A tryptophan on a β-strand of the bacillithiol system protein YtxJ, from Chitinophagaceae, is the landmark of this binding site. Here an 89-residue minibinder against YtxJ is mutated step by step, with each variant made from the running best and compared with it. Every structure and binding effect is computed, not measured.

Target sequence: MQLTPLESLDQLKELSQSESKQVILKHNTTCPISKGVLQRLESTDAVIPGIATIHVLDLHAHRDVSDAIATQFGVEHQSPQLLVLQKGSCVYTEWGYDISAEATAEALEDVGN

Starting binder: ELRLRFEDSEGRDYFLYVWKSKKGKYNVSLEDERGDSQMLAVADNIEELKRELEAAIEYVRERLEGVELDIERIKREILENPSLVEKER

A model of the two together, with the target as the first chain:
């Protein structure tokens, strides 16, 4: 999957309100576990059906966006943390070493359109 | 899960967690004074966990000055209470 930076509150708003599922990764650039998760998601073997892009939030650079995610969706601050947003809601979240494209794809099979 | 509270030199609370995931891997995480959690280490078995725990504690000591973490006590608690680690989320 391709990676695109998430750097602003305006971008977060657009992603959260999308009719299609949008994937965010809260990424800690100094953490080996977070780096490993990011590398696995960037792999050409990593597939989430219907998802071409992961929006990567650098937690050190954009704390305002990280705080907004936690507040808006009622999730704990965790790193690494993957969130799937759709129609103003967080429809899936996972954190730590358990983040994977496969686990995300399986979880999204249970989520309606 | 094993949950260990400690303080930095300014009296702020932190928590070190050791727990076993649904996929059967042991995890080490840190919850900081804001309640923010970060994953520090993962291990496939108890012996790896002890080694990964040492590295995780060193990472904490490098970032938080004045913390008091007794690694030998933590290792002893894991050895004497493996069910506490194995009863994780």
């Amino acid at each position: 999957m391709q990676l695109t930076p998430l750097e602003s509150l305006d971008q977060l708003k657009e992603l959260s309100q999308s009719e299609s599922k949008q994937v965010i990764l809260k990424h800690n650039t100094t953490c080996p576990i977070s780096k490993g998760v990011l590398q696995r998601l960037e792999s050409t073997d990593a597939v989430i059906p219907g998802i071409a892009t992961i929006h990567v939030l650098d937690l050190h650079a954009h704390r305002d966006v990280s705080d907004a995610i936690a507040t808006q969706f009622g999730v704990e601050h965790q790193s690494p943390q993957l969130l799937v947003l759709q129609k103003g809601s967080c429809v899936y979240t996972e954190w730590g070493y358990d983040i994977s494209a496969e686990a995300t794809a399986e979880a999204l099979e249970d989520v309606g359109n | 899960e094993l949950r260990l509270r400690f303080e930095d030199s300014e009296g702020r609370d932190y928590f070190l967690y050791v727990w076993k995931s649904k996929k059967g891997k042991y995890n080490v995480s840190l919850e900081d004074e804001r309640g923010d959690s970060q994953m520090l280490a993962v291990a496939d078995n108890i012996e790896e966990l002890k080694r990964e725990l040492e590295a995780a504690i060193e990472y904490v000591r490098e970032r938080l000055e004045g913390v008091e973490l007794d690694i030998e006590r933590i290792k002893r608690e894991i050895l004497e209470n493996p069910s506490l680690v194995e009863k994780e989320r």

That tryptophan is the target's Trp95, and the binder's Trp19, Ser37 and Met39 all rest against it. The binder's fourth strand also makes backbone-to-backbone hydrogen bonds, from Ser37 to the target's His77 and Ser79, and from Met39 to Ser79.

## Step 1: M39I

What does isoleucine do in place of the fourth strand's methionine?

Prediction: Predicted affinity falls sharply. Met39 lies against the target's Ile33, Trp95 and Gly96, whereas the variant has no reliable bound structure. Isoleucine is also hydrophobic, but it is shorter and branches near the backbone, so it may fit this surface poorly.

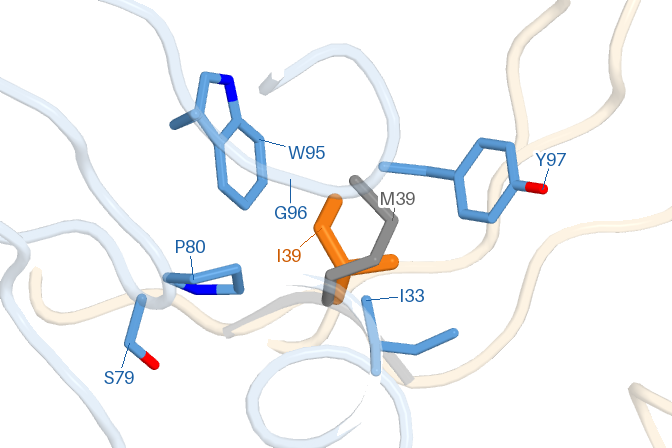
M39I laid onto the earlier pose, with the old side chain gray, the new one orange, and target Ile33, Ser79, Pro80, Trp95, Gly96 and Tyr97 blue. Each close-up shows one of several predicted models, with close polar atoms joined by dashes; the description keeps to bonds found in a majority of the models.

## Step 2: A41I

How does a larger hydrophobic residue fare two positions along?

Prediction: There is a large fall in predicted affinity. Ala41 only grazes the target's Ile33, and with isoleucine the binder cannot be placed with confidence. A light contact need not mean there is room to fill.

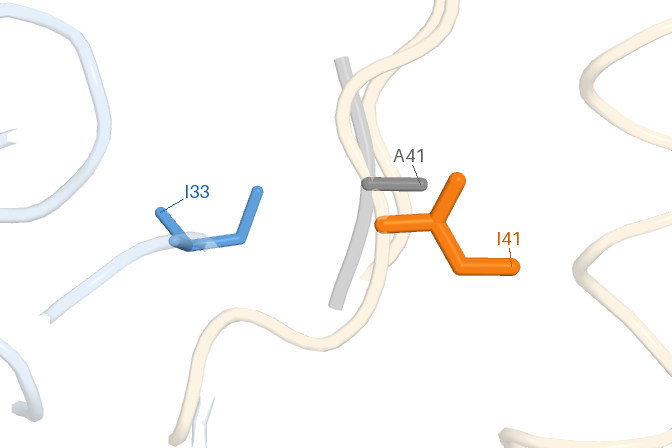
A41I beside the target's Ile33.

## Step 3: K25R+S29E

What happens with arginine and glutamate on the binder's third strand?

Prediction: Predicted affinity rises, and this pair becomes the running best. Arg25 keeps lysine's contact with the target's Tyr97 and adds a salt bridge to its Asp98, a natural partner for the positive guanidinium group. The longer Glu29 leans on the target's Trp95, which serine hardly reached. Either mutation, or both, could be responsible.

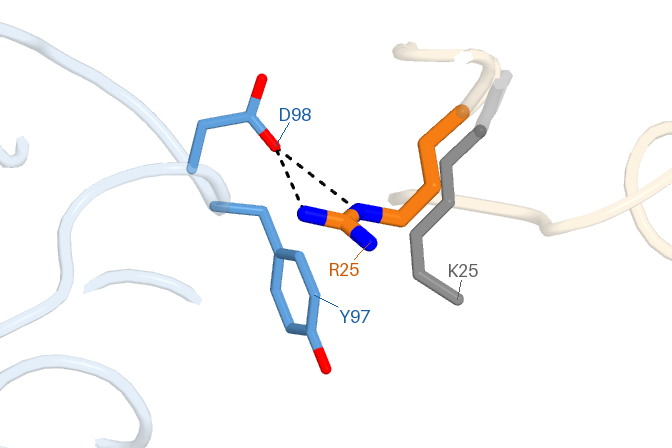
K25R with the target's Tyr97 and Asp98.

## Step 4: M39Q

Can glutamine, polar but similar in length, stand in for the binder's Met39?

Prediction: Predicted affinity falls, so methionine stays. Gln39 keeps the contacts with the target's Ile33, Trp95 and Gly96 and the backbone bond to Ser79, and adds a hydrogen bond to Tyr97's backbone. The binder's Lys23 also gains a salt bridge to the target's Asp98. Burying a polar amide against hydrophobic residues probably costs more than these bonds return.

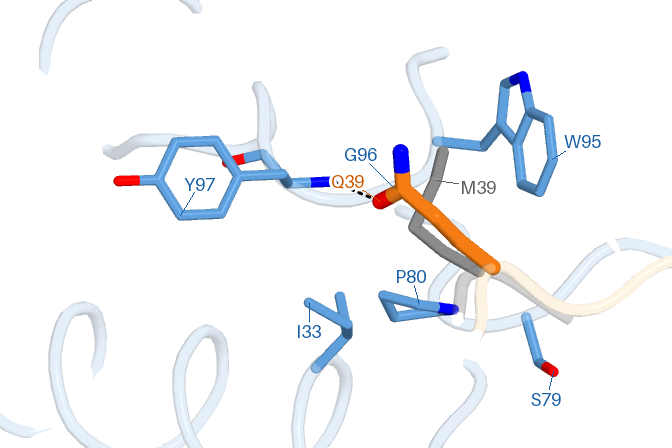
M39Q among target residues Ile33, Ser79, Pro80, Trp95, Gly96 and Tyr97.

## Step 5: V42L

What is the effect of one extra carbon at this fourth-strand position?

Prediction: Modelled affinity falls steeply. Val42 sits against the target's Ile33 and Tyr97, but leucine yields no dependable complex. Valine's compact shape and preference for strands may both matter.

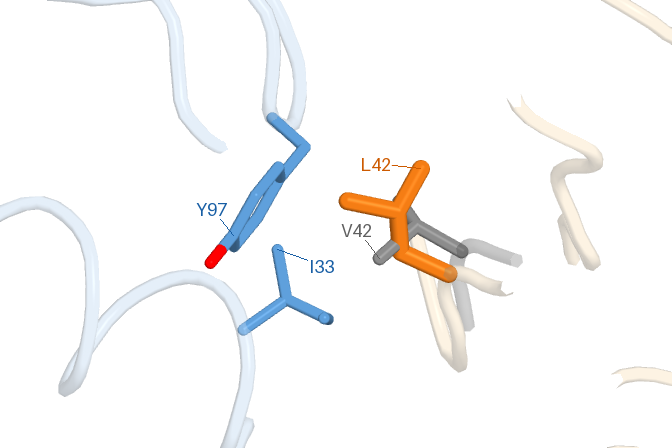
V42L with the target's Ile33 and Tyr97.

## Step 6: D36Q

What if the aspartate early in the fourth strand becomes a neutral glutamine?

Prediction: Predicted affinity falls a long way. Both residues lie against the target's His77, so the contacts do not explain it. One possibility is that a negative charge suits a spot near the target's Arg63.

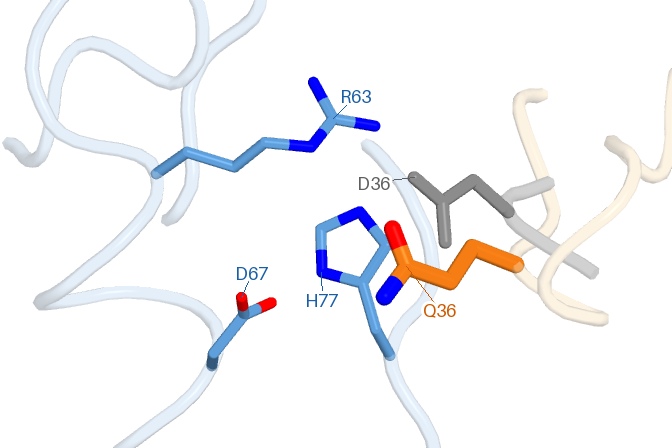
D36Q near target residues Arg63, Asp67 and His77.

## Step 7: G35T

How does the neighbouring glycine respond to gaining a side chain?

Prediction: The result is a steep fall in predicted affinity. Gly35 just brushes the target's His77, and the threonine variant finds no convincing placement. Glycine allows backbone angles that branched residues resist, which this end of the strand may need.

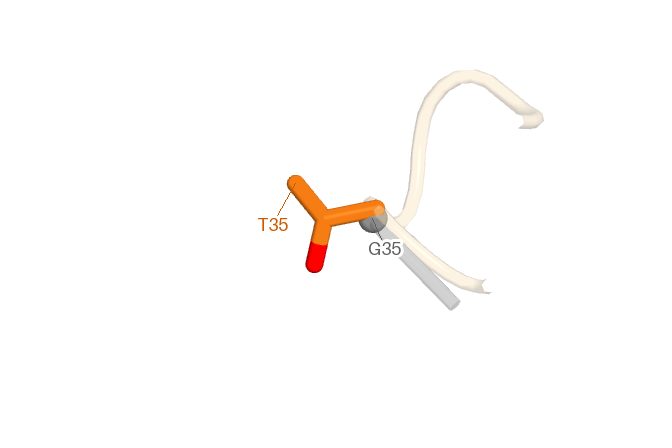
G35T laid onto the earlier pose, with no target residue close enough to draw.

## Step 8: Q38M

What comes of trading the fourth strand's glutamine for methionine?

Prediction: Predicted affinity falls heavily. Gln38 hydrogen-bonds to the target's Asn28 in the starting design, although in the running best it only skims Asn28, Cys31, Ser79 and Trp95. With methionine the binding mode is uncertain, hinting that the polar amide matters even when its contacts look slight.

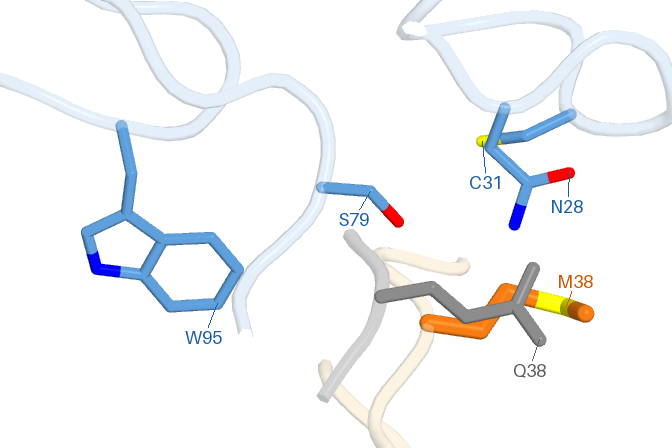
Q38M overlaid on the earlier pose, with target Asn28, Cys31, Ser79 and Trp95.

## Step 9: M39Y

Does an aromatic ring suit binder position 39?

Prediction: No, computed affinity falls sharply. Methionine's fit against the target's Ile33, Trp95 and Gly96 gives way to an unreliable complex. A broad, rigid ring probably cannot follow the path of a slim, flexible chain.

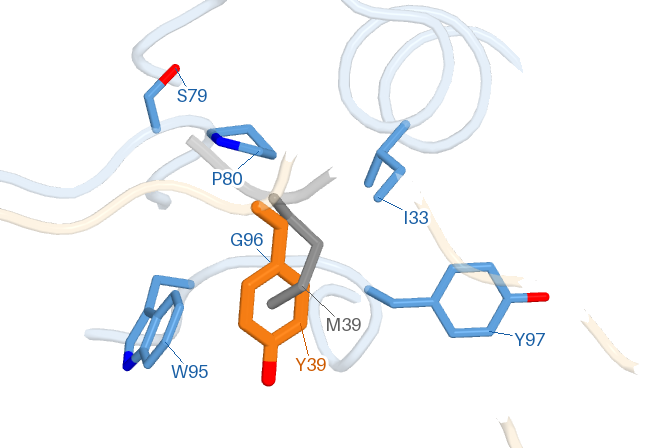
M39Y amid the target's Ile33, Ser79, Pro80, Trp95, Gly96 and Tyr97.

## Step 10: A41E

What about a charged residue in place of the binder's Ala41?

Prediction: Predicted affinity falls far below the running best. Alanine's faint contact with the target's Ile33 is replaced by no trustworthy arrangement. Hydrophobic isoleucine and charged glutamate fare alike here, suggesting that size is the shared problem.

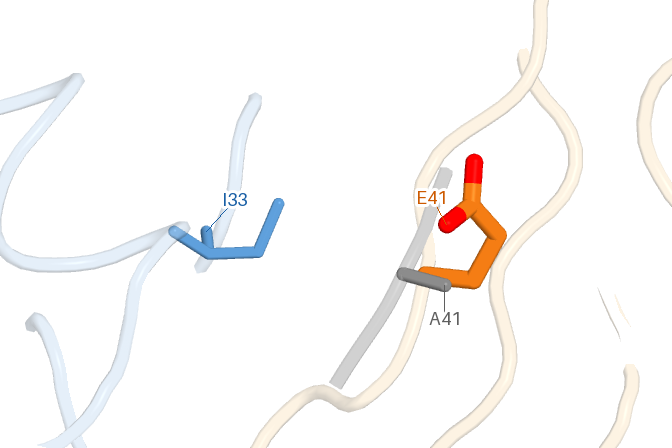
A41E placed on the earlier pose, beside the target's Ile33.

## Step 11: L40V

What follows from shortening the fourth strand's leucine to valine?

Prediction: Predicted affinity rises strongly, and Val40 joins the running best. Like leucine, it makes only glancing contact with the target's Ile33. The new contacts appear on the binder's first helix, where Tyr59 now settles against the target's Thr30 and Cys31. A smaller, strand-favoring residue may steady the strand or let the helix move closer, an indirect route to a broader interface.

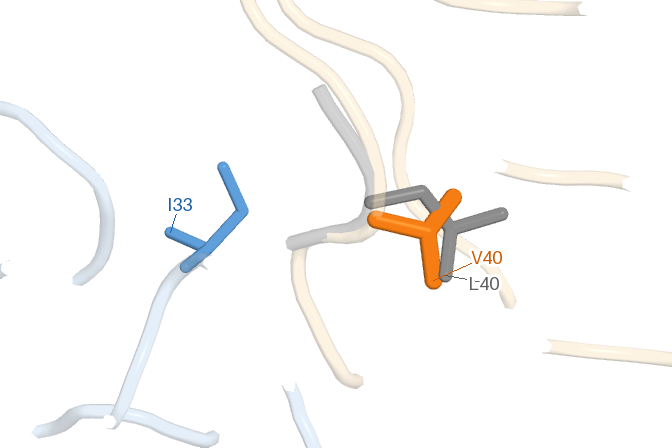
L40V next to the target's Ile33.

## Step 12: Q38W+A41L

How do two bulkier side chains on the fourth strand perform together?

Prediction: They bring a large fall in predicted affinity. In the running best, Gln38 hydrogen-bonds to the target's Asn28 and Ala41 grazes its Ile33; the variant has no credible pose. Crowding is plausible at either position, and the two effects cannot be separated.

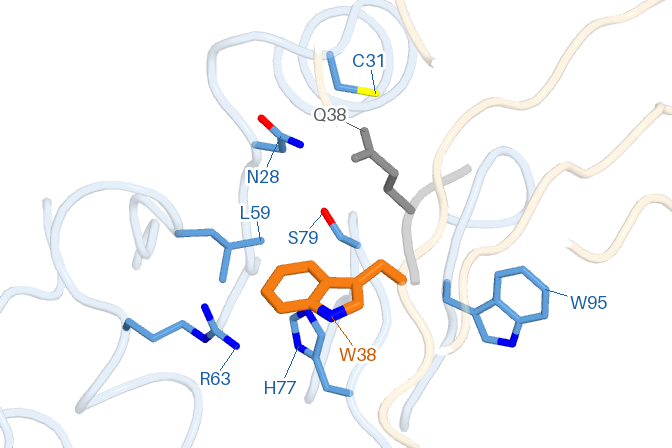
Q38W with target residues Asn28, Cys31, Leu59, Arg63, His77, Ser79 and Trp95.

## Step 13: K23Y+Y59K

What if a binder loop takes a tyrosine while the first helix takes a lysine?

Prediction: Expected affinity falls steeply. Lys23 scarcely reaches the target's Asp98, while Tyr59 covers its Thr30, Cys31 and Pro32. The double mutant cannot be positioned reliably. Losing a flat ring against that target loop is a plausible cause, though K23Y may contribute.

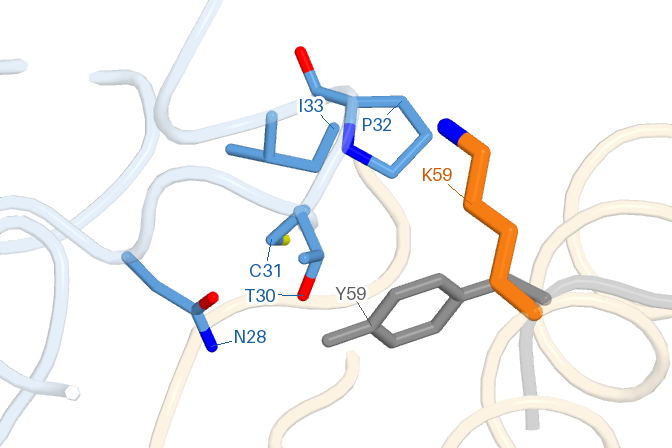
Y59K laid onto the earlier pose, with target Asn28, Thr30, Cys31, Pro32 and Ile33.

## Step 14: S21F+R25F

What do phenylalanines on the second and third strands do?

Prediction: Predicted affinity falls by a wide margin. Ser21 lightly touches the target's Asp98, and Arg25 forms a salt bridge with it while resting on Tyr97. No clear binding mode emerges for the pair. Nonpolar rings would offer that aspartate neither a countercharge nor a hydrogen bond, which may explain the loss.

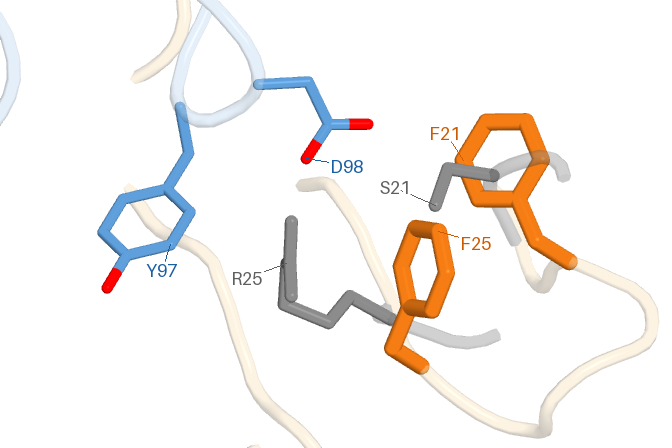
S21F+R25F overlaid on the earlier pose, near the target's Tyr97 and Asp98.

## Step 15: M39Q

Does glutamine at binder position 39 behave differently now that Val40 is beside it?

Prediction: Predicted affinity falls again, this time sharply. Gln39 retains the target's Ile33, Trp95 and Ser79 as partners and bonds to Tyr97's backbone, but loses Gly96. The binder's Arg63 gains a hydrogen bond to the target's Thr30, while binder Trp19 and Tyr59 lose contact with target Trp95 and Pro32, respectively. Added hydrogen bonds seem a poor trade for hydrophobic packing here.

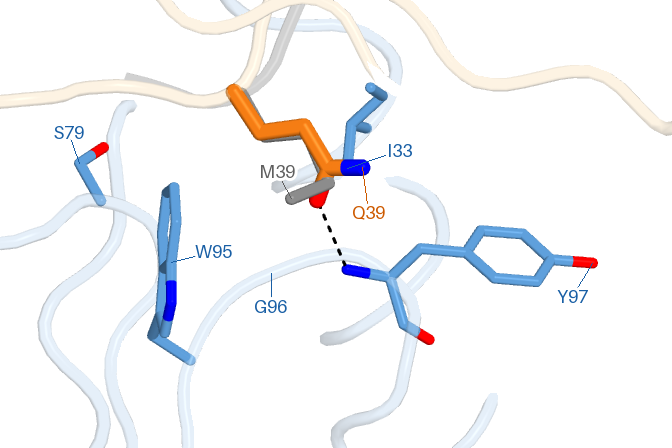
M39Q with the target's Ile33, Ser79, Trp95, Gly96 and Tyr97.

## Step 16: R63H

How does histidine compare with the binder's own Arg63, on the first helix?

Prediction: There is a rise in predicted affinity, and His63 is carried forward. Both side chains lie against the target's Thr30, so the contact alone gives no explanation. A compact, mostly neutral ring may give up less freedom on binding than a long, charged arginine.

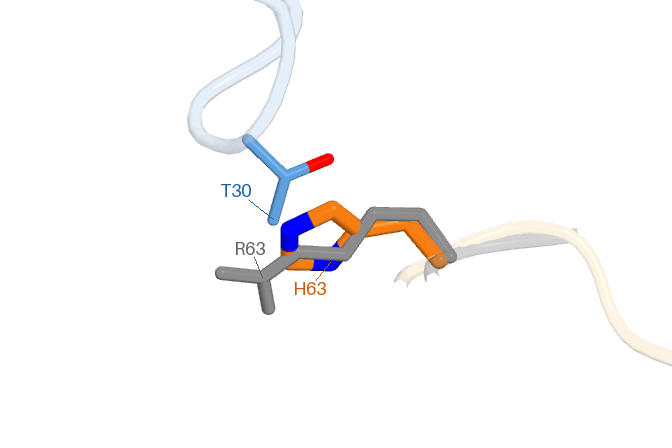
R63H beside the target's Thr30.

## Step 17: M39Y+Y59R

What happens with tyrosine on the fourth strand and arginine on the first helix?

Prediction: Modelled affinity falls heavily. Met39 normally meets the target's Ile33, Trp95 and Gly96, and Tyr59 now hydrogen-bonds to the target's Asn28 as well as covering Thr30 to Pro32. The variant's placement is uncertain. M39Y was already damaging alone, so this says little about Y59R.

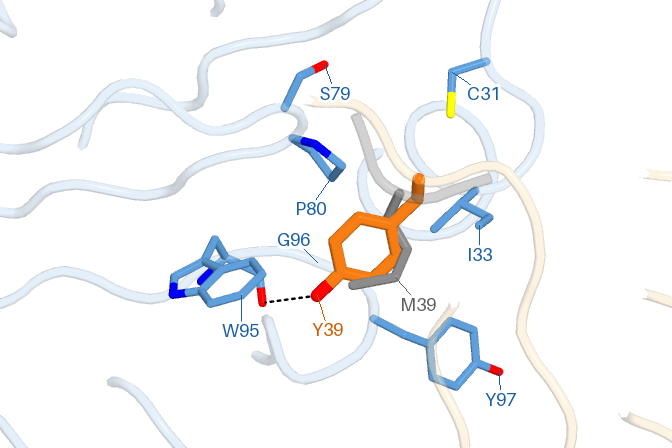
M39Y among target Cys31, Ile33, Ser79, Pro80, Trp95, Gly96 and Tyr97.

## Step 18: Q38Y

Can tyrosine, with its polar tip, take over from the binder's Gln38?

Prediction: Predicted affinity falls steeply. The hydrogen bond to the target's Asn28 disappears, leaving Tyr38 only skimming Asn28, Ser79 and Trp95. The binder's Tyr59 also slips off the target's Pro32. Alongside Q38M, this suggests the position needs both glutamine's shape and its amide.

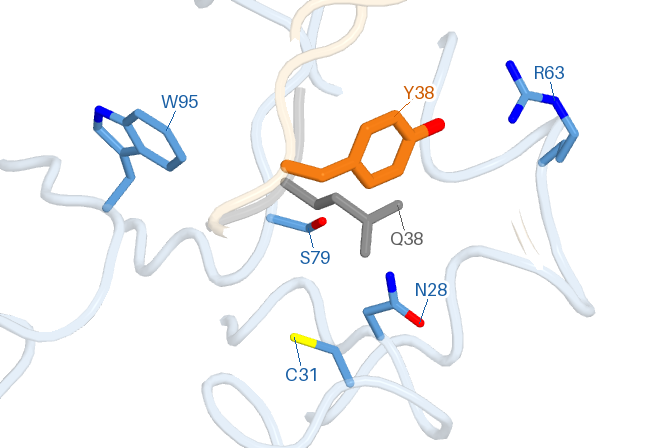
Q38Y near the target's Asn28, Cys31, Arg63, Ser79 and Trp95.

## Step 19: R25Y+S37P

What is the effect of tyrosine on the third strand plus proline on the fourth?

Prediction: A large fall in predicted affinity follows. Arg25 engages the target's Tyr97 and Asp98, and Ser37 touches its Trp95 while bonding to the backbone of His77 and Ser79. The variant gives no dependable complex. Tyrosine cannot make the salt bridge and proline has no backbone NH to donate, so either could be at fault.

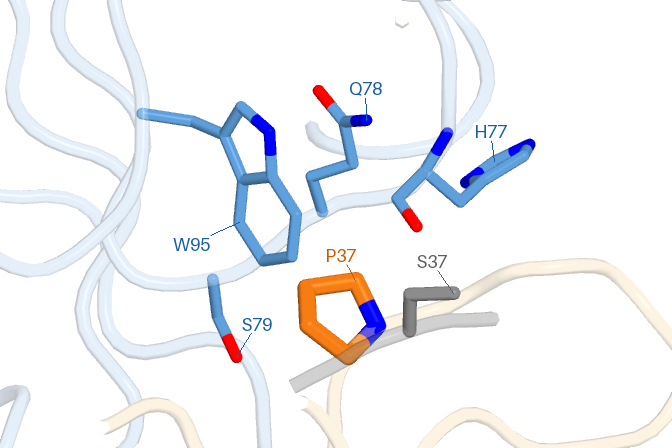
S37P laid onto the earlier pose, with target His77, Gln78, Ser79 and Trp95.

## The final design

The overall best is the design from step 16, carrying K25R+S29E+L40V+R63H. Its predicted affinity is far above that of the start, and its interface is modelled with confidence.

Final binder: ELRLRFEDSEGRDYFLYVWKSKKGRYNVELEDERGDSQMVAVADNIEELKRELEAAIEYVREHLEGVELDIERIKREILENPSLVEKER

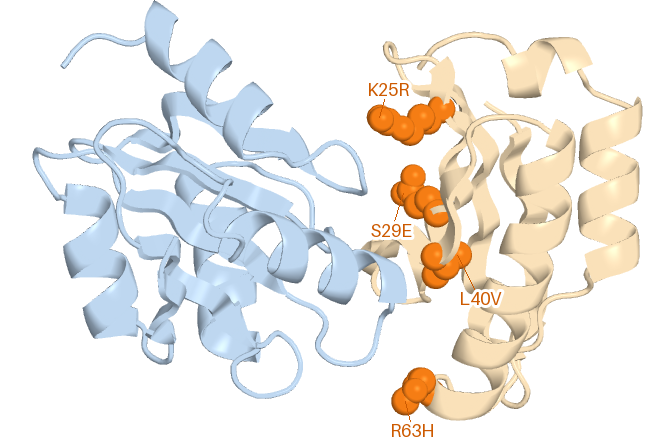
The whole final complex, with the target pale blue, the binder pale orange, and side chains that differ from the start as orange spheres.

## What YtxJ wants from a binder

The predictions favor a binder strand that bonds to the backbone of the target's His77 and Ser79 through positions 37 and 39. At 39 they prefer flexible, hydrophobic methionine, lying against the target's Ile33, Trp95 and Gly96. Along the same strand they favor Gly35, Asp36, Gln38 for the target's Asn28, a small Ala41, and compact valines at 40 and 42.

Around that strand, the best model places Trp19 and Glu29 against the target's Trp95, and gives the target's Asp98 two polar partners, Ser21 and positively charged Arg25. On the binder's helix, the rings of Tyr59 and His63 cover the target loop around Thr30. Of these, only His63 is tested alone, so the other preferences are less certain.

The predictions argue against adding bulk to the fourth strand, even where contacts look sparse, and against exchanging Met39's packing for extra hydrogen bonds. Proline at 37 and aromatic replacements for Arg25 also look best avoided, though that evidence comes only from paired mutations.